Engineer: How does a nanobody grip a largely helical surface where leucines and a proline lie among charged side chains of both signs? The target is a MarR-family DNA-binding transcriptional regulator.

Target sequence: MDFARAKQVNDAVRTLAMRHRAAAAQLLAPLGLHPGQEVLLLELHASGPRTQAQLAAASGCEPPTITGSVRRLEAAGLVVRRPSPTDGRATIVELSDRARSLLPALEDAWCELAARTLAAVSTDPDGLTATLAEAAEGLRPPG

Starting nanobody: QVQLVESGGGLVQPGRSLRLSCAASGYDGIFSLMAWYRQAPGKQRELVASILDSGITNYADSVKGRFTISRDNGKNTVYLQMNSLKPEDTAVYYCNVGAGRYWGQGTQVTVSS

Co-folded model of the target and the binder:
Amino acid sequence: MDFARAKQVNDAVRTLAMRHRAAAAQLLAPLGLHPGQEVLLLELHASGPRTQAQLAAASGCEPPTITGSVRRLEAAGLVVRRPSPTDGRATIVELSDRARSLLPALEDAWCELAARTLAAVSTDPDGLTATLAEAAEGLRPPG
Amino acid sequence: QVQLVESGGGLVQPGRSLRLSCAASGYDGIFSLMAWYRQAPGKQRELVASILDSGITNYADSVKGRFTISRDNGKNTVYLQMNSLKPEDTAVYYCNVGAGRYWGQGTQVTVSS
């Protein structure tokens, strides 16, 4: 692949990622949320209580980054933390009642973000989603 | 077809109060989130306040302690009580529902001596 074609691919990915994050920020602001926080709340909603290590793995974050994000969510009253009953060195994170009450609005925002993302795309949504997922899997770090 | 009707705007002196209302029609059910935004001339539209169907609220820092958002789920109506108004609160105020999907036409609020 020559540089001109490579630049087209990399620029398209970068522009989509930047604009998707900006749109997410706008849709999350009325909920008092910043981009990235919704990922953790939605993961906890789907999977129930998780260790911080499990959240890091699910979100693709490094452990120090996930610790900071969880602390900010706890300070906002959106999660609670407790020691794992089976591993005293692990921390269990779960949704607070406040977080559970905002989930319907968060799900509405997530659906609207998807709708805006696809609004001008002529490609079948399932086809585009599968292609993006395949590309993202190919970029998974080794090991 | 969802329609939003704002009311309650006007011209007032600094330090006075206004109450905005926005009634939603054409929707079966209760919106999870209702919000007020404002746009001053030459500025971008900004969030003022939001309220969940549970009653949980969120406010922009610039209005905390002065503005109160409330809602009546039975009427699909959201309110904004604006106290201690300042000239910098001058803007067109818009209500928004449906996660940014539906917007009112806006109501002008002008705060001047």

Analyst: Binding is unmeasured here, and all structures and outcomes are computed. Numbering is sequential along each chain, without an antibody scheme.

Engineer: In the binder's CDR2, what about asparagine 58 to isoleucine? Asn58 hydrogen-bonds to the backbone of target Ala29.

Analyst: It is predicted to be neutral, so the baseline stays. Ile58 rests against target Leu31, perhaps trading the hydrogen bond for an equally useful nonpolar contact.

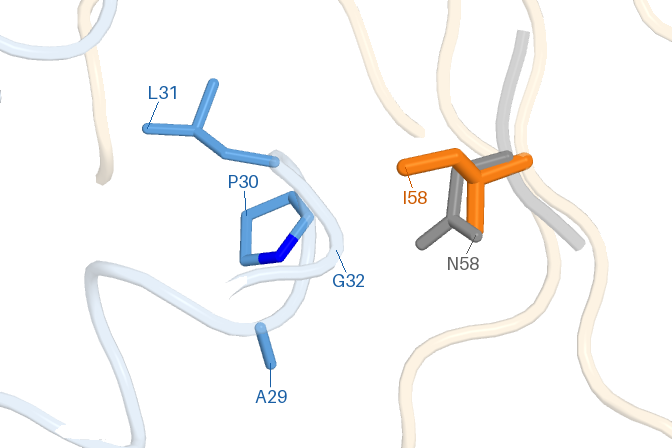
Asparagine 58 (gray) to isoleucine (orange), with target Ala29 through Gly32 in blue. The close-ups each come from a single predicted structure, whose polar contacts are dashed; a bond that most other predictions lack is treated as absent in the text.

Engineer: And serine 54 to aspartate? The serine only grazes target Ser101.

Analyst: On this baseline it is predicted to be deleterious. No reliable binding pose emerges, and that faint contact doesn't explain why.

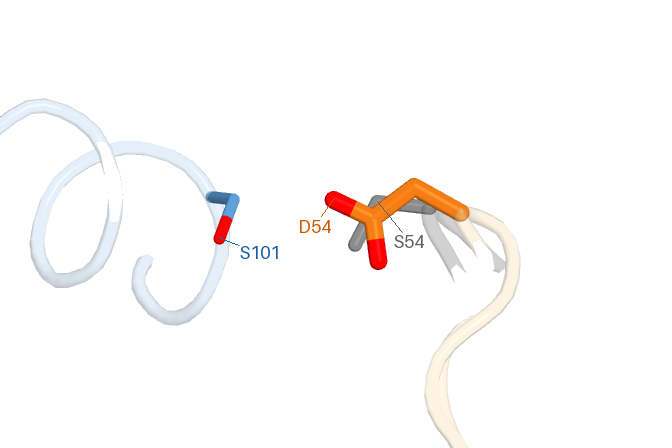
Serine 54 to aspartate, beside target Ser101.

Engineer: Suppose we combine serine 32 to glycine, asparagine 58 to valine and alanine 99 to glycine? Ser32 meets target Pro104 and Ala105, Asn58 meets Ala29, and Ala99 meets Asp108.

Analyst: The combination is predicted to be strongly deleterious, with no dependable pose. The glycines may cost packing and loosen the loops, but no single mutation can be blamed.

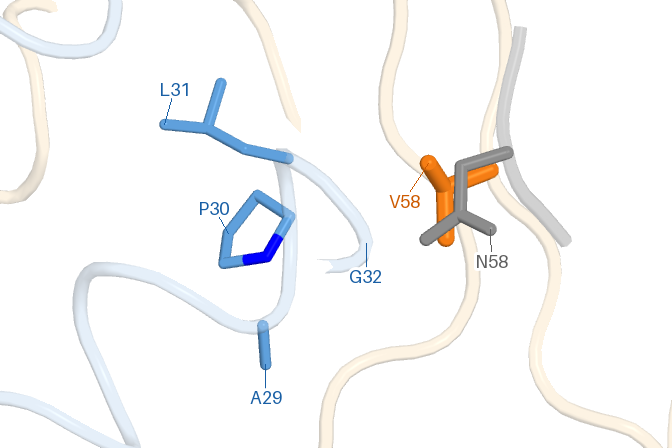
Asparagine 58 to valine, with target Ala29 through Gly32.

Engineer: In CDR3, the backbone of Gly100 hydrogen-bonds to target Arg116. What does glycine 100 to lysine do?

Analyst: The prediction is strongly deleterious, and the binder's placement becomes uncertain. A long, positive side chain probably fits poorly beside that arginine.

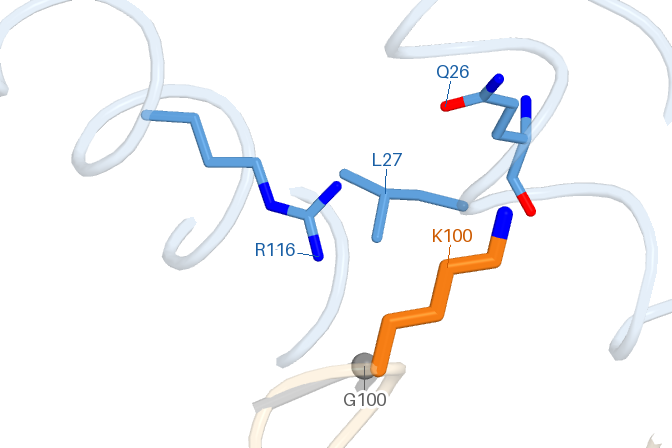
Glycine 100 to lysine, overlaid on the baseline pose, with target Gln26, Leu27 and Arg116.

Engineer: Binder Ser50 lies against target Pro30 and hydrogen-bonds to its backbone. How about serine 50 to valine?

Analyst: That is predicted to be deleterious, leaving no trustworthy pose. Valine lacks the hydroxyl for that bond, which may account for it.

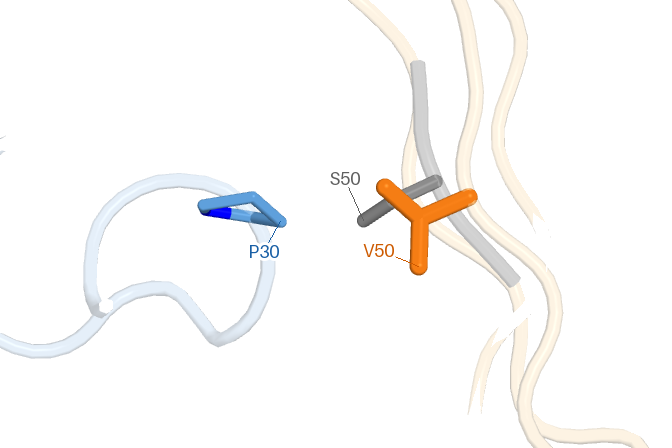
Serine 50 to valine, beside target Pro30.

Engineer: And arginine 101 to asparagine? The arginine forms a salt bridge with target Glu112.

Analyst: A strongly deleterious effect is predicted, without a clear pose. Short, uncharged asparagine presumably cannot replace the ion pair.

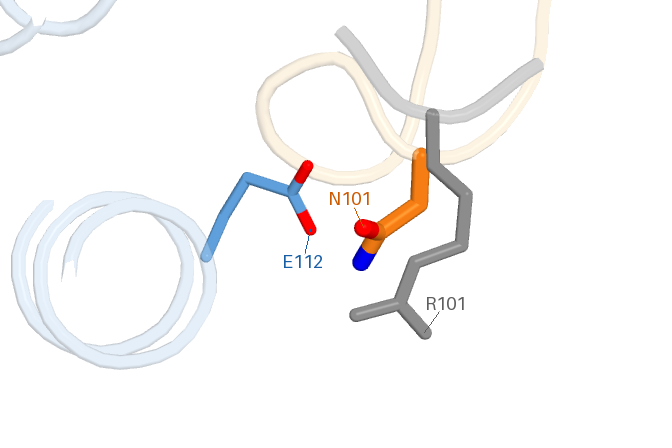
Arginine 101 to asparagine, beside target Glu112.

Engineer: Back at the backbone contact with target Arg116, what about glycine 100 to serine?

Analyst: This is predicted to be neutral, and the starting design remains the baseline. Ser100 only brushes target Leu27 and Arg116, so a small, uncharged side chain seems tolerable.

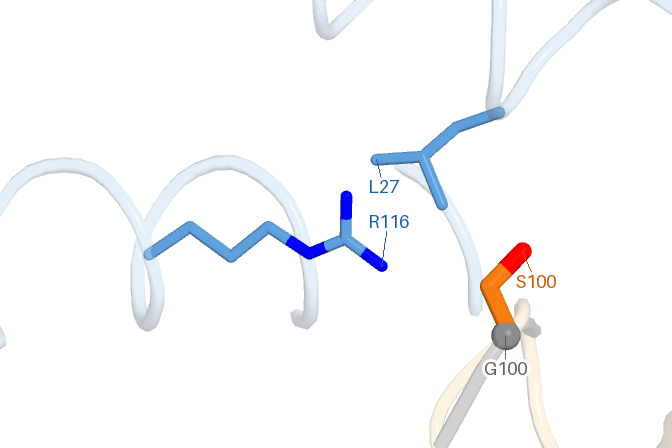
Glycine 100 to serine, with target Leu27 and Arg116.

Engineer: Take phenylalanine 31 to tyrosine, isoleucine 56 to tryptophan and asparagine 58 to isoleucine together. Phe31 has no lasting target contact, Ile56 leans on target Arg98, and Asn58 bonds to target Ala29.

Analyst: The variant is predicted to be beneficial and becomes the baseline. Trp56 lies against target Arg98 and Ile58 against Leu31, while Tyr31 stays unengaged and binder Ser32 loses target Pro104. A broad aromatic ring may suit the arginine, but that mutation isn't isolated.

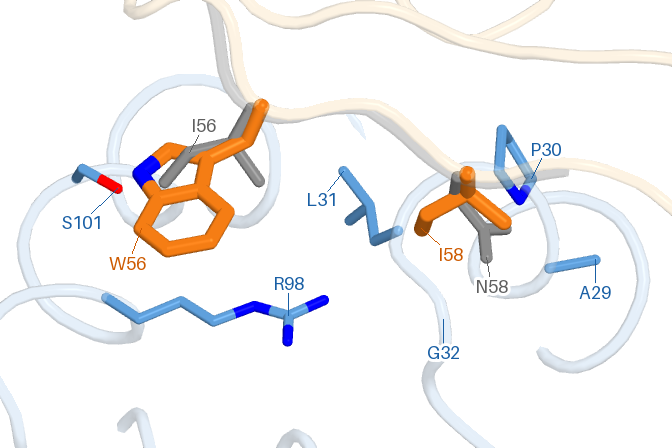
Asparagine 58 to isoleucine and isoleucine 56 to tryptophan, with target Ala29 through Gly32, Arg98 and Ser101.

Engineer: What of serine 50 to phenylalanine, leucine 52 to phenylalanine and arginine 101 to histidine? They contact target Pro30, Leu102 and, now only faintly, Glu112, respectively.

Analyst: Together they are predicted to be strongly deleterious, and no convincing pose remains. Crowding, the missing hydroxyl or the lost charge could each contribute.

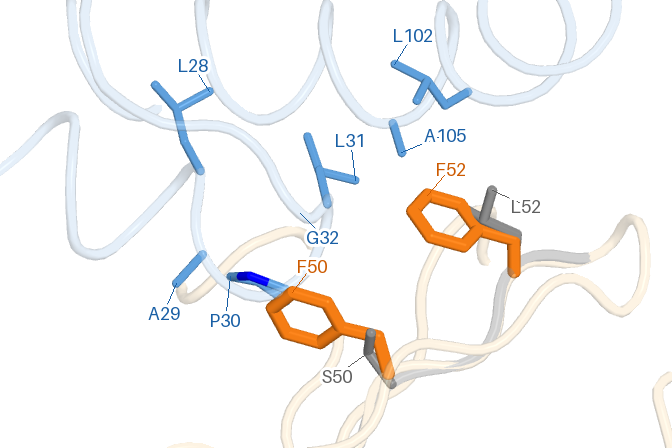
Serine 50 and leucine 52 to phenylalanine, overlaid on the baseline pose, with target residues including Pro30 and Leu102.

Engineer: Binder Ala99 sits against target Asp108 and Ala109. What happens with alanine 99 to phenylalanine?

Analyst: It is predicted to be beneficial and is carried forward. Phe99 keeps those contacts, reaches target Leu27, Leu31 and Ala105, and makes a backbone hydrogen bond to Arg116. Binder Ser32 also gains a hydrogen bond to target Asp108. The ring likely fills a nonpolar hollow between helices that alanine leaves open.

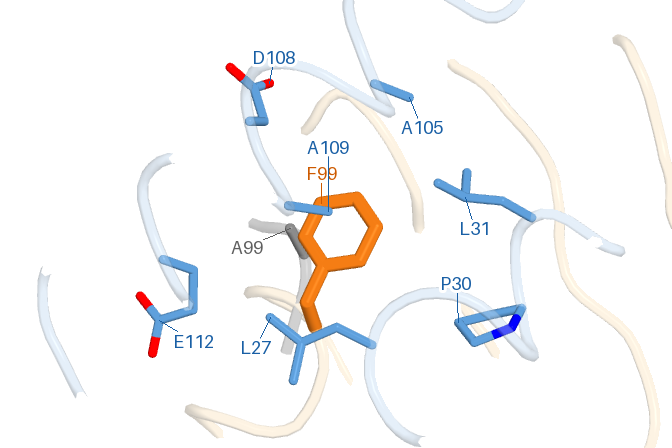
Alanine 99 to phenylalanine, with target residues including Leu27, Leu31, Ala105 and Ala109.

Engineer: Binder Gly100 now just skims target Arg116. How does glycine 100 to aspartate fare?

Analyst: It is predicted to be strongly deleterious. Asp100 forms a salt bridge with Arg116 but sits near target Glu112. Binder Phe99 loses its backbone bond, and Ser32 leaves target Ala105. With both charges nearby on the target, a side chain of either sign may meet repulsion.

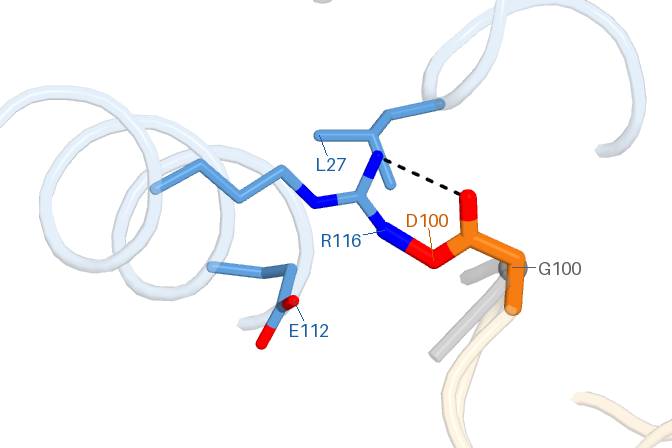
Glycine 100 to aspartate, with target Leu27, Glu112 and Arg116.

Engineer: Consider leucine 52 to methionine, threonine 57 to isoleucine and isoleucine 58 to threonine. Leu52 contacts target Leu102, Thr57 grazes Arg98, and Ile58 contacts Leu31.

Analyst: This set is predicted to be strongly deleterious, with the pose unresolved. Disturbed packing against the target leucines is plausible, though the effects can't be separated.

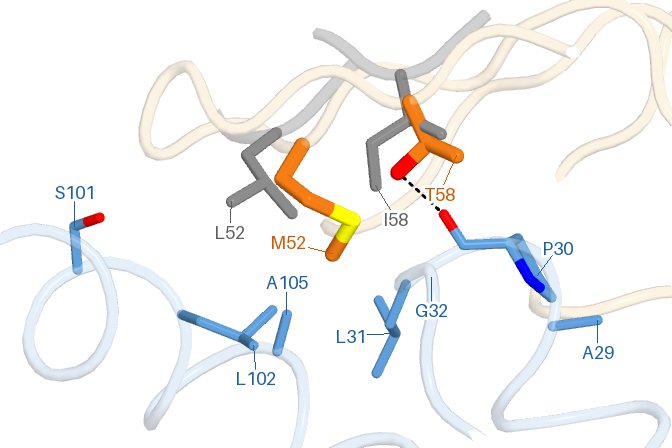
Leucine 52 to methionine and isoleucine 58 to threonine, with target residues including Leu31 and Leu102.

Engineer: And threonine 57 to leucine alone, at that glancing contact with target Arg98?

Analyst: The predicted effect is deleterious. Leu57 finds no steady partner. Binder Leu52 gains target Ala105 and Trp56 gains target Leu78, but binder Leu33 loses Leu31, suggesting an unhelpful shift of the interface.

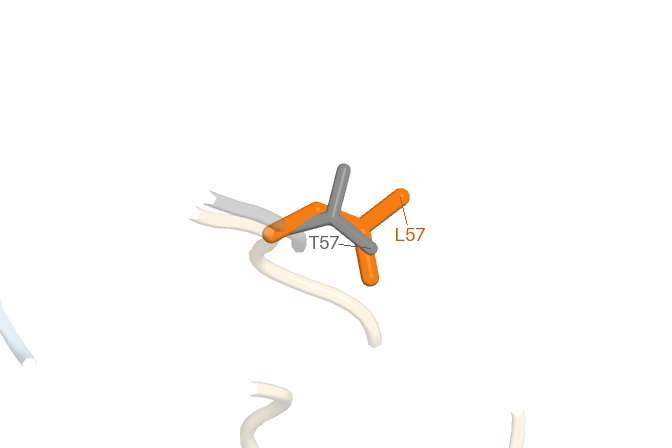
Threonine 57 to leucine, with no target residue near enough to draw.

Engineer: Binder Gly98 hardly reaches target Glu112. What about glycine 98 to tryptophan?

Analyst: That is predicted to be neutral, so glycine stays. Trp98 contacts target Asp108 and Glu112, hydrogen-bonding to the latter, while binder Ser32 loses target Ala105. That loss, or the cost of shielding acids from water, may cancel the gain.

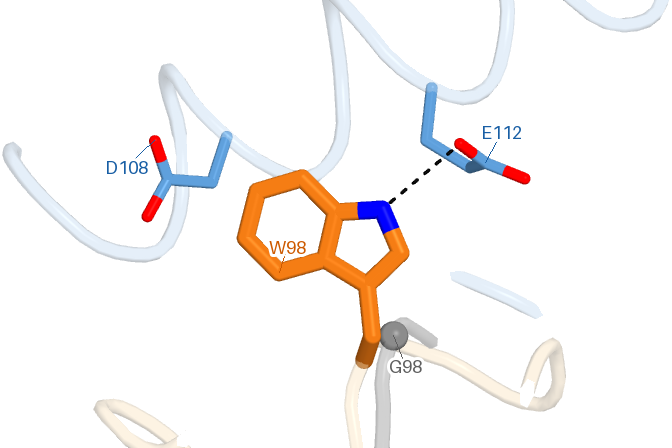
Glycine 98 to tryptophan, with target Asp108 and Glu112.

Engineer: What does serine 50 to proline do, where the serine bonds to target Pro30?

Analyst: Proline is predicted to be deleterious. It still touches Pro30, without the hydrogen bond, and target Leu31 now meets binder Trp56 instead of Ile58. As with valine, the missing hydroxyl is a likely cause.

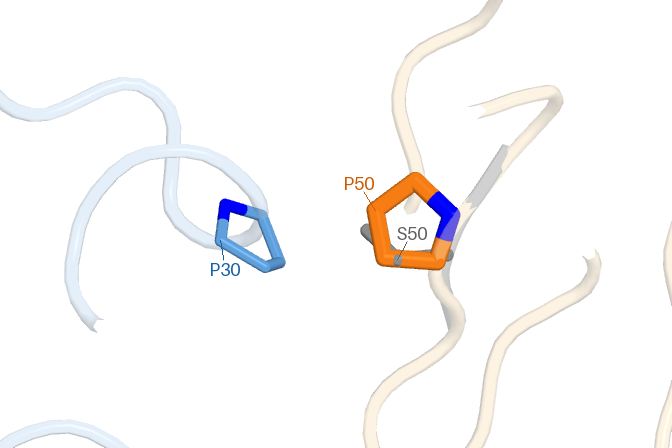
Serine 50 to proline, beside target Pro30.

Engineer: And serine 54 to aspartate on the present baseline, where the serine has no consistent target contact?

Analyst: Here it is predicted to be beneficial and joins the baseline. Asp54 forms a salt bridge with target Arg98. Since the same mutation fares poorly in the starting design, the intervening changes may position the loop for this pairing.

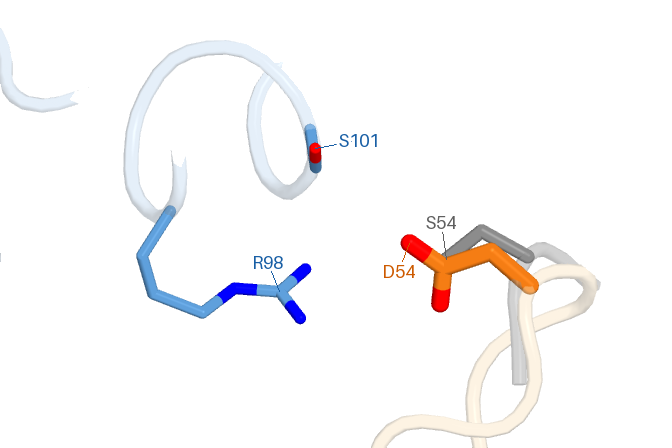
Serine 54 to aspartate, with target Arg98 and Ser101.

Engineer: What about phenylalanine 99 to glycine? Phe99 touches target Leu27, Leu31, Ala105, Asp108, Ala109 and Glu112, and its backbone bonds to Arg116.

Analyst: The mutation is predicted to be deleterious and is dropped. Gly99 makes only faint contacts. The binder gains some packing elsewhere, but loses the Ser32 bond to target Asp108 and the Arg101 bridge to Glu112. The ring appears both to fill the hollow and to steady its neighbors.

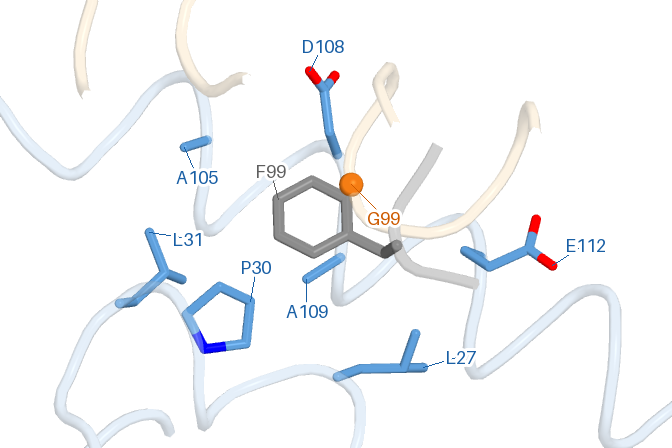
Phenylalanine 99 to glycine, with target residues including Leu27, Leu31, Asp108 and Glu112.

Engineer: Which design comes out best overall?

Analyst: The one carrying Tyr31, Asp54, Trp56, Ile58 and Phe99. It is predicted to be far better than the start, with moderate confidence in its interface.

Final sequence: QVQLVESGGGLVQPGRSLRLSCAASGYDGIYSLMAWYRQAPGKQRELVASILDDGWTIYADSVKGRFTISRDNGKNTVYLQMNSLKPEDTAVYYCNVGFGRYWGQGTQVTVSS

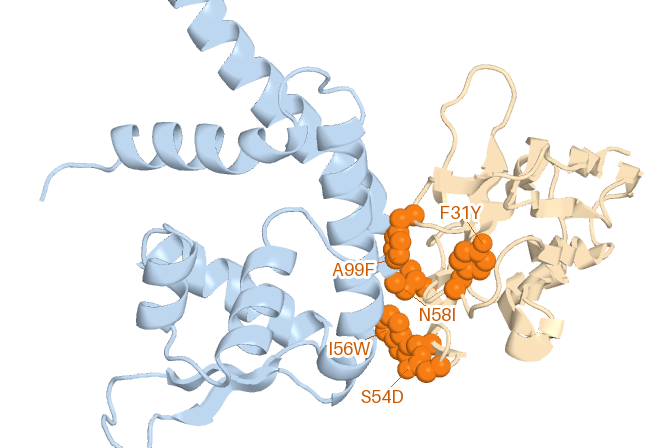
The final complex, with the target pale blue, the binder pale orange and the mutated side chains as orange spheres.

Engineer: So what does this target want from a binder?

Analyst: The predictions favor an aromatic ring at binder position 99, reaching target Leu27, Leu31, Ala105 and Ala109. Around it they favor nonpolar packing, with binder Leu33, Leu47 and Ile58 on the target's Pro30 and Leu31 patch and Leu52 on target Leu102. Small hydroxyl side chains suit positions 50 and 32, bonding to the target's Pro30 backbone and Asp108. Binder Arg101 pairs with target Glu112, while Trp56 and Asp54 engage target Arg98, though the aspartate helps only in the later background.

They disfavor replacing Ser50 or Arg101, stripping the side chain from position 99, and leucine at 57. Position 100 is best kept small and uncharged.